# Tuning a nanobody against a sulfur carrier protein

The surface this nanobody covers is a patch of hydrophobic strand residues, bordered by short helices and loops that carry charged and polar side chains. It belongs to the molybdopterin synthase sulfur carrier subunit from the Asgard group of archaea.

Target sequence: MTIKIEFRGPLESHGIQTTYHVDVQTRRRVRDVLDGLLQQNGGLEEIFSNLRTIEQNTMILLNEKDVTLFDGLDTKIEDGDNLLVLPLVHGG

Starting nanobody: QVQLQESGGGLVQPGGSLRLSCAASGSSFSKYAMGWYRQPPGKQREWVATIIPNGDTFYADSVKGRFAISRDNAKNTVYLQMNDLKPEDTAVYYCNARVGRTESWGQGTQVTVSS

A model of the two together, with the target as the first chain:
């Protein structure tokens, strides 16, 4: 299962990769994908820290749908999904 | 927490324009990320546009190039300029405000695009 994850906002100004293509296990949740990406990418972890900080400071869209209108970080992902992470604040 | 009140909805012909307003009451408006969502008839609420405190804007692909979100911190107001309206833009439009884990919604304003 392959998904695309795009971060907008501060990463580009910090020289950090903004788009990721991730191969994940079937029936994974948004939280699992984001947590795995943070664990594997120190640049992302330095900007966002952890899932709680992402949840507080960003808007997460699965195929242009706001996950807060569904199951939040527990929303299930499927093959070919696009995850967009938008800043709600500017870190500086 | 803020309280939000939308206005400016109405009936408009295809190709027409409307400007929605959302007045916020409460403190710290300038710290909120402001957004517009819409709920078409019989469908779930969907994201339309967001403007964050530094003025950066983000749009759903279906409205990019036609809609423009803006804010006026002196008036505690966020706007949605909607141009080249299409029948599929018919929905109840909701204003949303977020800071940290705090989220507030307005009650909605109806936009109907019909000949």
């Amino acid at each position: 299962m392959t998904i695309k994850i795009e971060f907008r906002g501060p990463l580009e100004s910090h020289g950090i990769q903004t788009t990721y293509h991730v191969d994940v296990q079937t029936r994974r949740r948004v939280r699992d994908v984001l947590d795995g990406l943070l664990q594997q990418n120190g640049g992302l972890e330095e900007i966002f820290s952890n899932l709680r900080t992402i949840e507080q400071n960003t808007m997460i869209l699965l195929n242009e749908k706001d996950v807060t209108l569904f199951d939040g970080l527990d929303t299930k992902i499927e093959d070919g999904d696009n995850l967009l992470v938008l800043p709600l604040v500017h870190g500086g | 927490q803020v309280q939000l009140q939308e206005s400016g909805g109405g009936l408009v012909q295809p190709g027409g324009s409307l400007r929605l307003s959302c007045a916020a009451s409460g403190s710290s408006f300038s710290k909120y990320a402001m957004g517009w969502y819409r709920q078409p008839p019989g469908k779930q609420r969907e994201w339309v546009a967001t403007i964050i405190p530094n003025g950066d804007t983000f749009y759903a692909d279906s409205v990019k190039g036609r809609f423009a979100i803006s804010r006026d911190n002196a008036k505690n107001t966020v706007y949605l300029q909607m141009n080249d309206l299409k029948p599929e833009d018919t929905a109840v439009y909701y204003c949303n405000a977020r800071v940290g884990r705090t989220e507030s919604w307005g009650q909605g304003t109806q936009v109907t695009v019909s000949s």

All structures here are computer models, and all binding effects are predicted from them rather than measured. Residues are numbered sequentially along each chain, not by an antibody scheme. Each mutant is built on and compared with the best design so far, called the incumbent.

Mutant 1. How does T50F+I52Q+R98N affect recognition of the target? Result: predicted recognition suffers. In the starting binder's CDR2 loop, Thr50 grazes target Met59, and Ile52 rests on target Pro87 and Leu88. In CDR3, Arg98 forms a salt bridge with target Asp66, hydrogen bonds to Thr68 and leans on Leu88. The mutant cannot be placed reliably on the target, and no single mutation can be blamed.

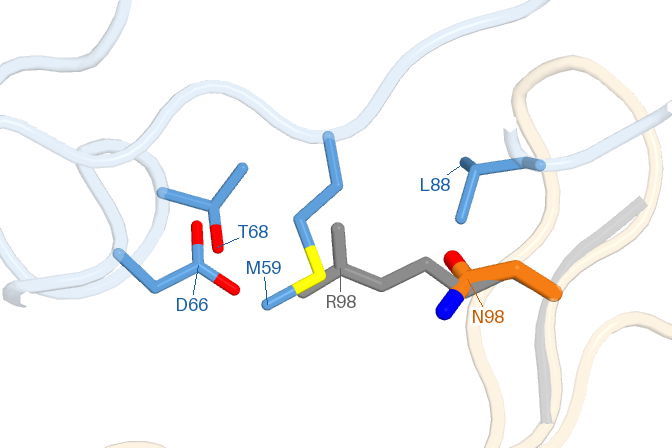
R98N overlaid on the earlier pose near target Asp66, Thr68 and Leu88, with the old side chain gray, the new one orange and target residues blue. Throughout, dashed lines are the polar contacts of just the one model drawn; only those that persist from model to model count as bonds in the text.

Mutant 2. If we introduce A33L, should we expect the binder to improve? Result: no, expect no meaningful change. Ala33 in CDR1 touches target Leu88, and the longer leucine also reaches Met59. However, the binder shifts, gaining a contact with target Glu64 while losing others with Leu86, Leu88 and His90. The gains and losses plausibly cancel, and Ala33 stays.

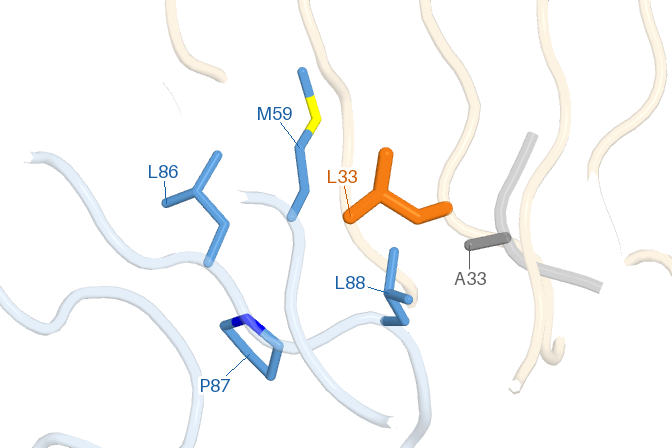
A33L with target Met59, Leu86, Pro87 and Leu88.

Mutant 3. Is T50I+I52L+P53S deleterious to binding? Result: yes, it is predicted to be deleterious. All these mutations fall in CDR2, where Thr50 lies by target Met59, Ile52 covers Pro87 and Leu88, and Pro53 skims Leu88 and Val89. No dependable pose emerges. Altered side-chain shape or the loss of proline's stiffness could be responsible, but the effects cannot be separated.

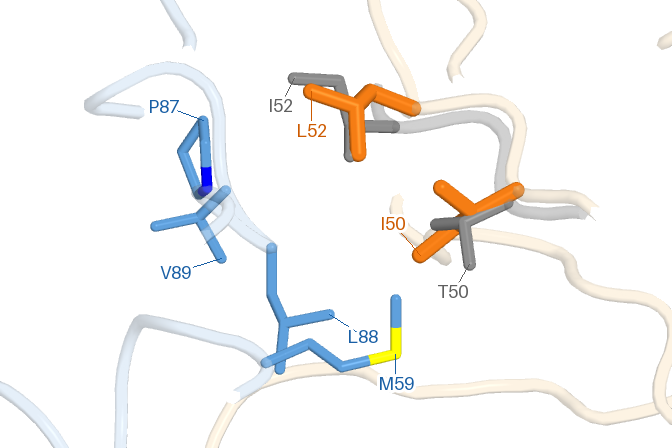
I52L and T50I with target Met59, Pro87, Leu88 and Val89.

Mutant 4. R98E: keep or toss, binding-wise? Result: toss; predicted binding worsens. The mutation reverses the charge of the CDR3 residue that pairs with target Asp66, and the binder's placement becomes uncertain. Losing that salt bridge is a likely cause, perhaps compounded by repulsion between the acids.

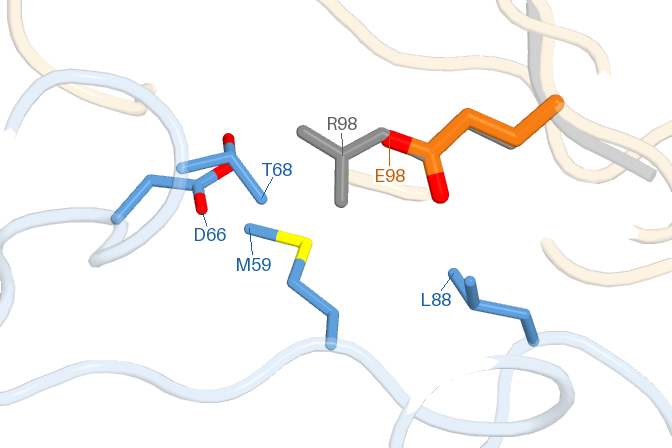
R98E overlaid on the earlier pose, with target Met59, Asp66, Thr68 and Leu88.

Mutant 5. Would A33R+N54F+G100F make the binder better? Result: probably not; it looks worse in the model. Binder Ala33 sits against target Leu88, Asn54 meets His90, and Gly100 brushes Gln56. Each CDR receives a much larger side chain, so crowding is possible, but without a trustworthy pose the cause stays open.

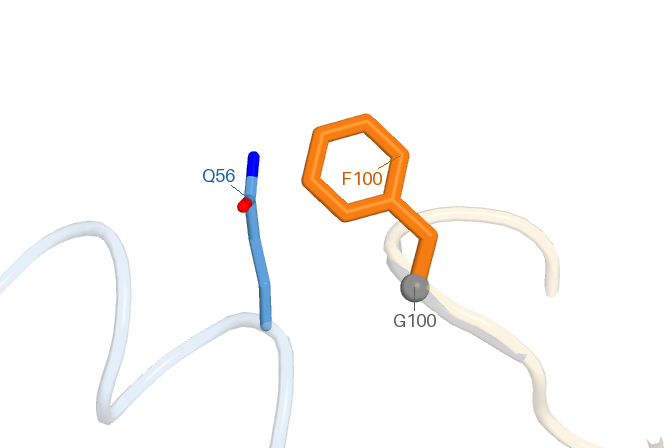
G100F overlaid on the earlier pose beside target Gln56.

Mutant 6. What does R98Q do to recognition of the target? Result: recognition is predicted to suffer. Glutamine can still donate hydrogen bonds, but it cannot replace this CDR3 arginine's salt bridge to target Asp66, and no convincing pose is found. Since neutral and acidic replacements both fare badly, arginine's positive charge and reach appear to matter.

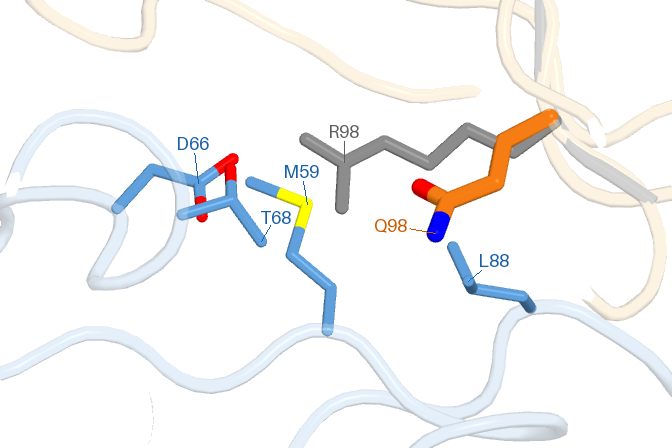
R98Q overlaid on the earlier pose, with target Met59, Asp66, Thr68 and Leu88.

Mutant 7. Should we expect an improvement from T50A? Result: no, expect a decline. Binder Thr50 makes only glancing contact with target Met59, yet trimming it leaves the pose in doubt. That contact hardly explains the result; threonine may instead help support the shape of CDR2.

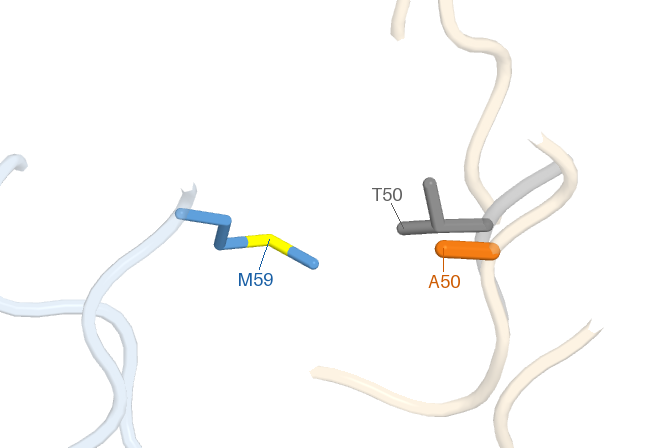
T50A beside target Met59.

Mutant 8. Is F58A deleterious to binding? Result: no, it is predicted to be neutral. Phe58 in CDR2 lies against target Leu86 and Pro87, whereas alanine reaches only Leu86. Binder Thr50 also takes over from Trp47 in touching that leucine. The phenyl ring seems dispensable here, but removing it brings no benefit, so the starting design remains the incumbent.

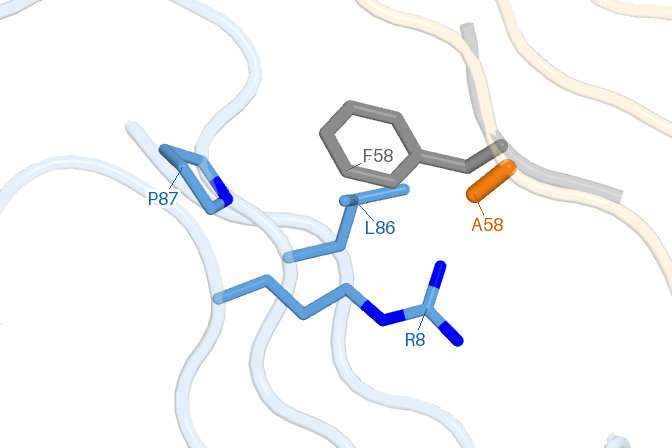
F58A with target Arg8, Leu86 and Pro87.

Mutant 9. G100Q: keep or toss? Result: either; predicted binding is unaffected. Glutamine at this CDR3 position only skims target Gln56, just as glycine does. The added side chain apparently finds little to hold, and it is not carried forward.

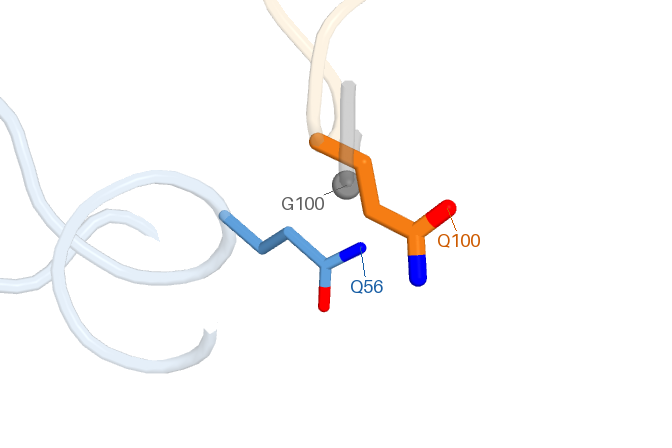
G100Q beside target Gln56.

Mutant 10. Would R101W make the binder better? Result: probably, yes, according to the prediction. Arg101 in CDR3 contacts target Gln56. Tryptophan instead settles against target Glu55, Ile60, Val67, Thr68, Gly72 and Leu73, and hydrogen bonds to the backbone of Thr58. Fitting a broad ring into this partly hydrophobic site plausibly outweighs the loss of binder Arg98's hydrogen bond to target Thr68. This mutant becomes the incumbent.

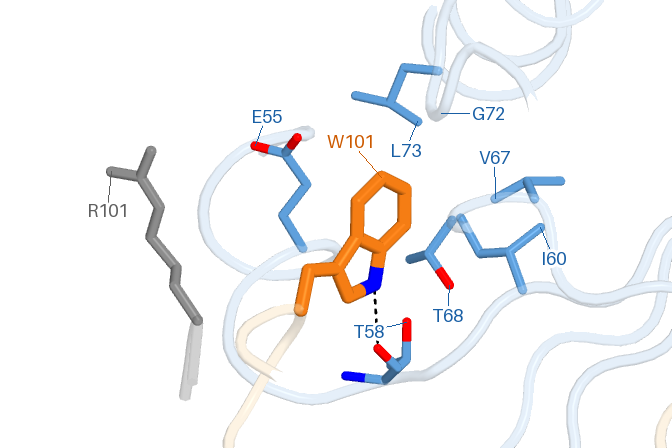
R101W, with the old binder overlaid on the new pose, among target Glu55, Thr58, Ile60, Val67, Thr68, Gly72 and Leu73.

Mutant 11. How does F58Y change recognition of the target? Result: predicted recognition improves. In the incumbent, binder Phe58 now touches target Arg8 as well as Leu86 and Pro87, and tyrosine keeps the same partners. The contacts do not explain the gain, although a hydroxyl may suit the polar surroundings of Arg8. Tyr58 is carried forward.

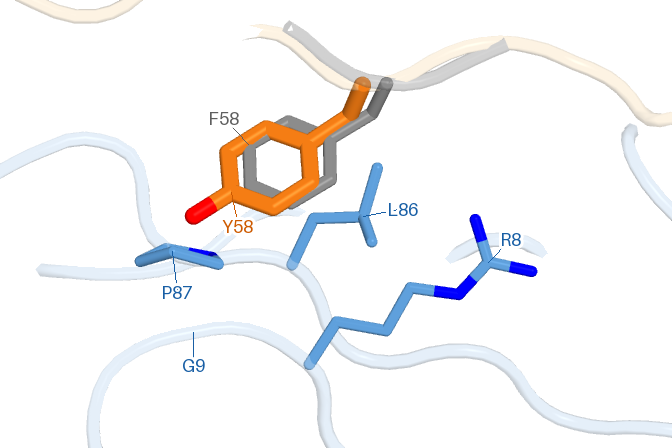
F58Y with target Arg8, Gly9, Leu86 and Pro87.

Mutant 12. If we introduce A33V+Y58I+E103K, should the binder improve? Result: no, expect a decline. Binder Val33 keeps alanine's contact with target Leu88. In CDR3, Lys103 replaces an acid near target Asp66 with a salt bridge and retains the hydrogen bond to Thr68. However, binder Ile58 loses target Arg8 and Pro87, and binder Ile52 also leaves Pro87. These CDR2 losses may outweigh the better charge pairing, though no mutation is isolated. The incumbent stands.

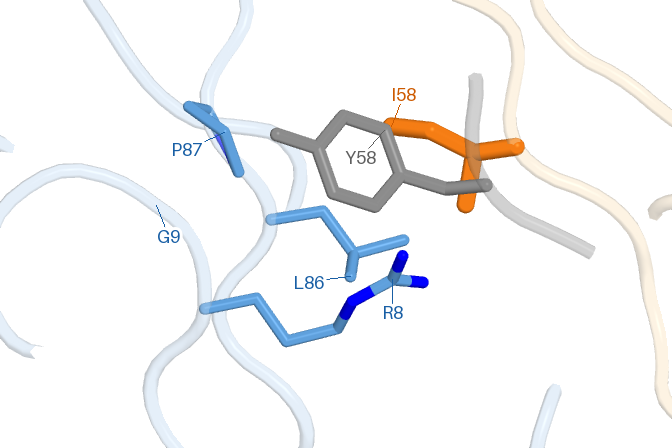
Y58I with target Arg8, Gly9, Leu86 and Pro87.

Mutant 13. Is P53Y+Y58E+G100K deleterious to binding? Result: no, it is predicted to be advantageous. Binder Tyr53 lies across target Leu88, Val89 and His90, a loop that proline scarcely reaches. Binder Glu58 gives up target Pro87 but forms a salt bridge with Arg8 and touches Leu84 and Leu86, while Lys100 makes fuller contact with target Gln56. The pose shifts, restoring binder Arg98's hydrogen bond to target Thr68 and shedding some framework contacts with Leu69, Phe70 and Leu86. The credit belongs to the combination, which becomes the incumbent.

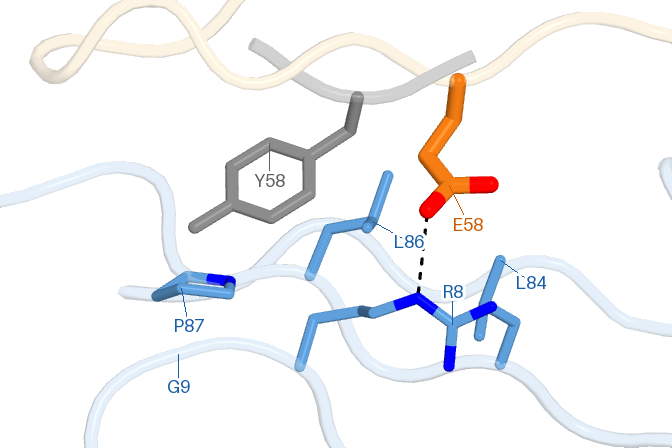
Y58E with target Arg8, Gly9, Leu84, Leu86 and Pro87.

Mutant 14. W101N: keep or toss? Result: either; modelled binding is essentially unchanged. In the current pose, binder Trp101 rests on target Arg52, Glu55 and Gln56, and asparagine keeps only Gln56. The ring has left its earlier hydrophobic neighbours for a polar surface, which may explain why it is now replaceable. Trp101 stays.

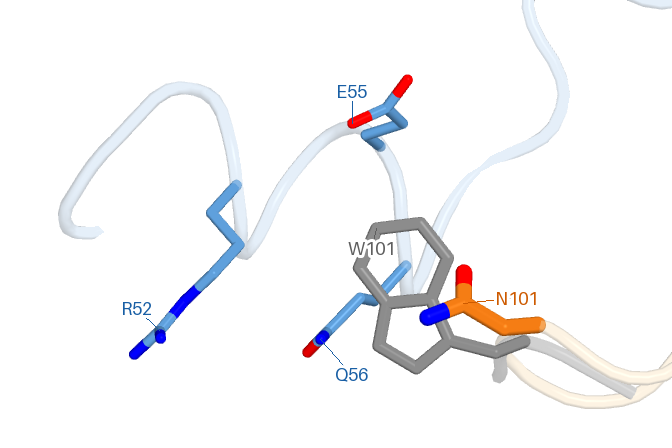
W101N with target Arg52, Glu55 and Gln56.

Mutant 15. Would D56H make the binder better? Result: probably, yes; predicted binding improves. Asp56 in CDR2 has no consistent partner, whereas histidine lies against target Gly9, where the absence of a side chain can let a flat ring approach the backbone. Binder Ile52 also gains target Pro10, and framework Gln44 touches target Phe70 and hydrogen bonds to the backbone of Leu69. The benefit may therefore be partly indirect. His56 joins the incumbent.

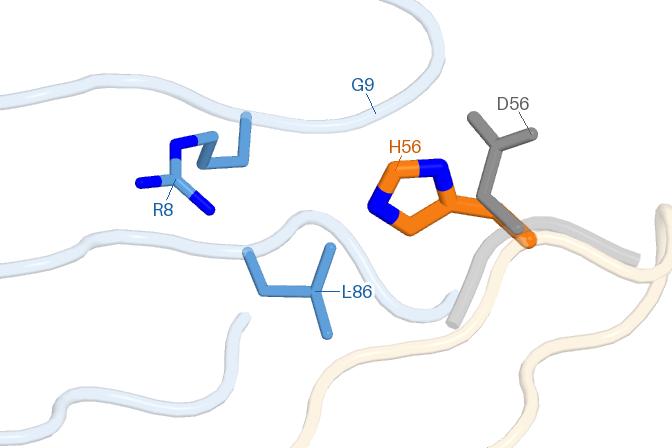
D56H with target Arg8, Gly9 and Leu86.

Mutant 16. What is the effect of K31S on recognition? Result: predicted recognition looks essentially the same. Lysine and serine at this CDR1 position both merely graze target Leu88, so there is probably little to gain or lose. Lys31 is retained.

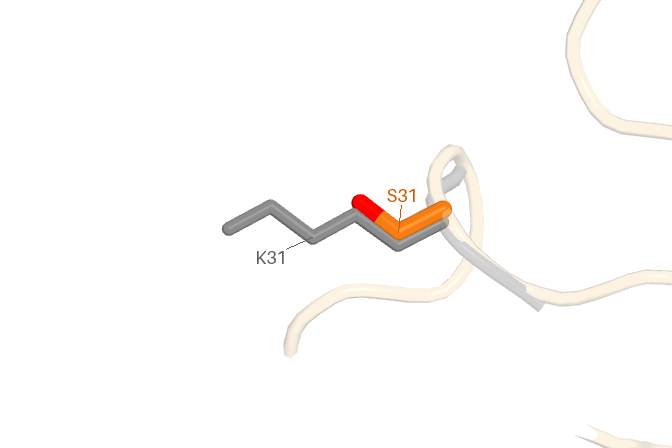
K31S, with no target residue close enough to draw.

Mutant 17. Should we expect V99R to improve the binder? Result: no, expect no meaningful change. Neither side chain at this CDR3 position engages the target consistently. Binder Gln44 loses its contacts with target Leu69 and Phe70 at no evident cost, suggesting that they are secondary. Val99 stays.

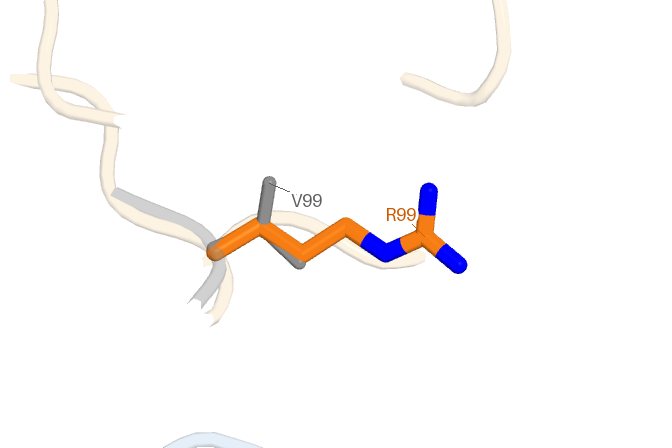
V99R, with no target residue near enough to show.

The best design overall is mutant 15, which carries P53Y+D56H+F58E+G100K+R101W relative to the start. It is predicted to bind far better than the starting nanobody, and its interface is modelled with confidence.

Final sequence: QVQLQESGGGLVQPGGSLRLSCAASGSSFSKYAMGWYRQPPGKQREWVATIIYNGHTEYADSVKGRFAISRDNAKNTVYLQMNDLKPEDTAVYYCNARVKWTESWGQGTQVTVSS

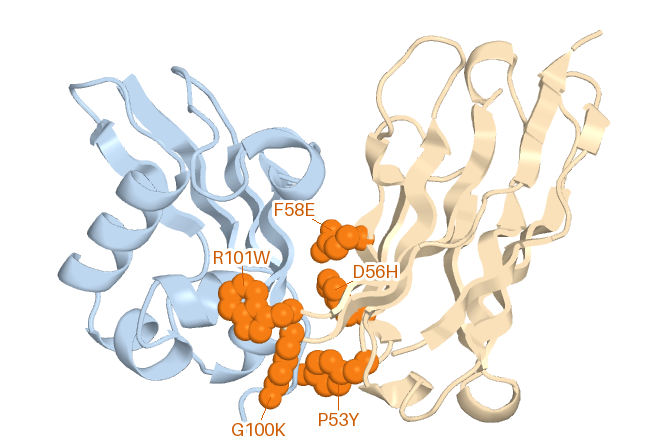
The whole final complex, with the target pale blue, the binder pale orange and side chains that differ from the start as orange spheres.

For this target, the predictions favor keeping binder Arg98, which engages target Asp66, Thr68 and Leu88, and Thr50, which sits beside Met59. Aromatic framework residues also carry the modelled interface, although none is tested by mutation: Tyr37 meets target Asp66 and Leu69, Trp47 covers Met59 and Leu61, and Trp105 touches Leu69.

In CDR2, they favor hydrophobic Ile52 against target Pro10, Leu86 and Leu88, aromatic Tyr53 along the Leu88 to His90 loop, and His56 over Gly9. Binder position 58 seems best served by a side chain that touches target Leu86 and brings a polar end near Arg8, such as tyrosine or glutamate. The evidence for Ile52, Tyr53 and Glu58, as for Lys100 in CDR3, comes only from combined mutations. Tryptophan at binder position 101 helps when it reaches hydrophobic neighbours, but asparagine does about as well in the later pose.

The predictions argue against replacing binder Arg98 with a neutral or acidic residue, or trimming Thr50 to alanine. They also caution against trusting any single new contact, since a gain in one loop can come with losses elsewhere.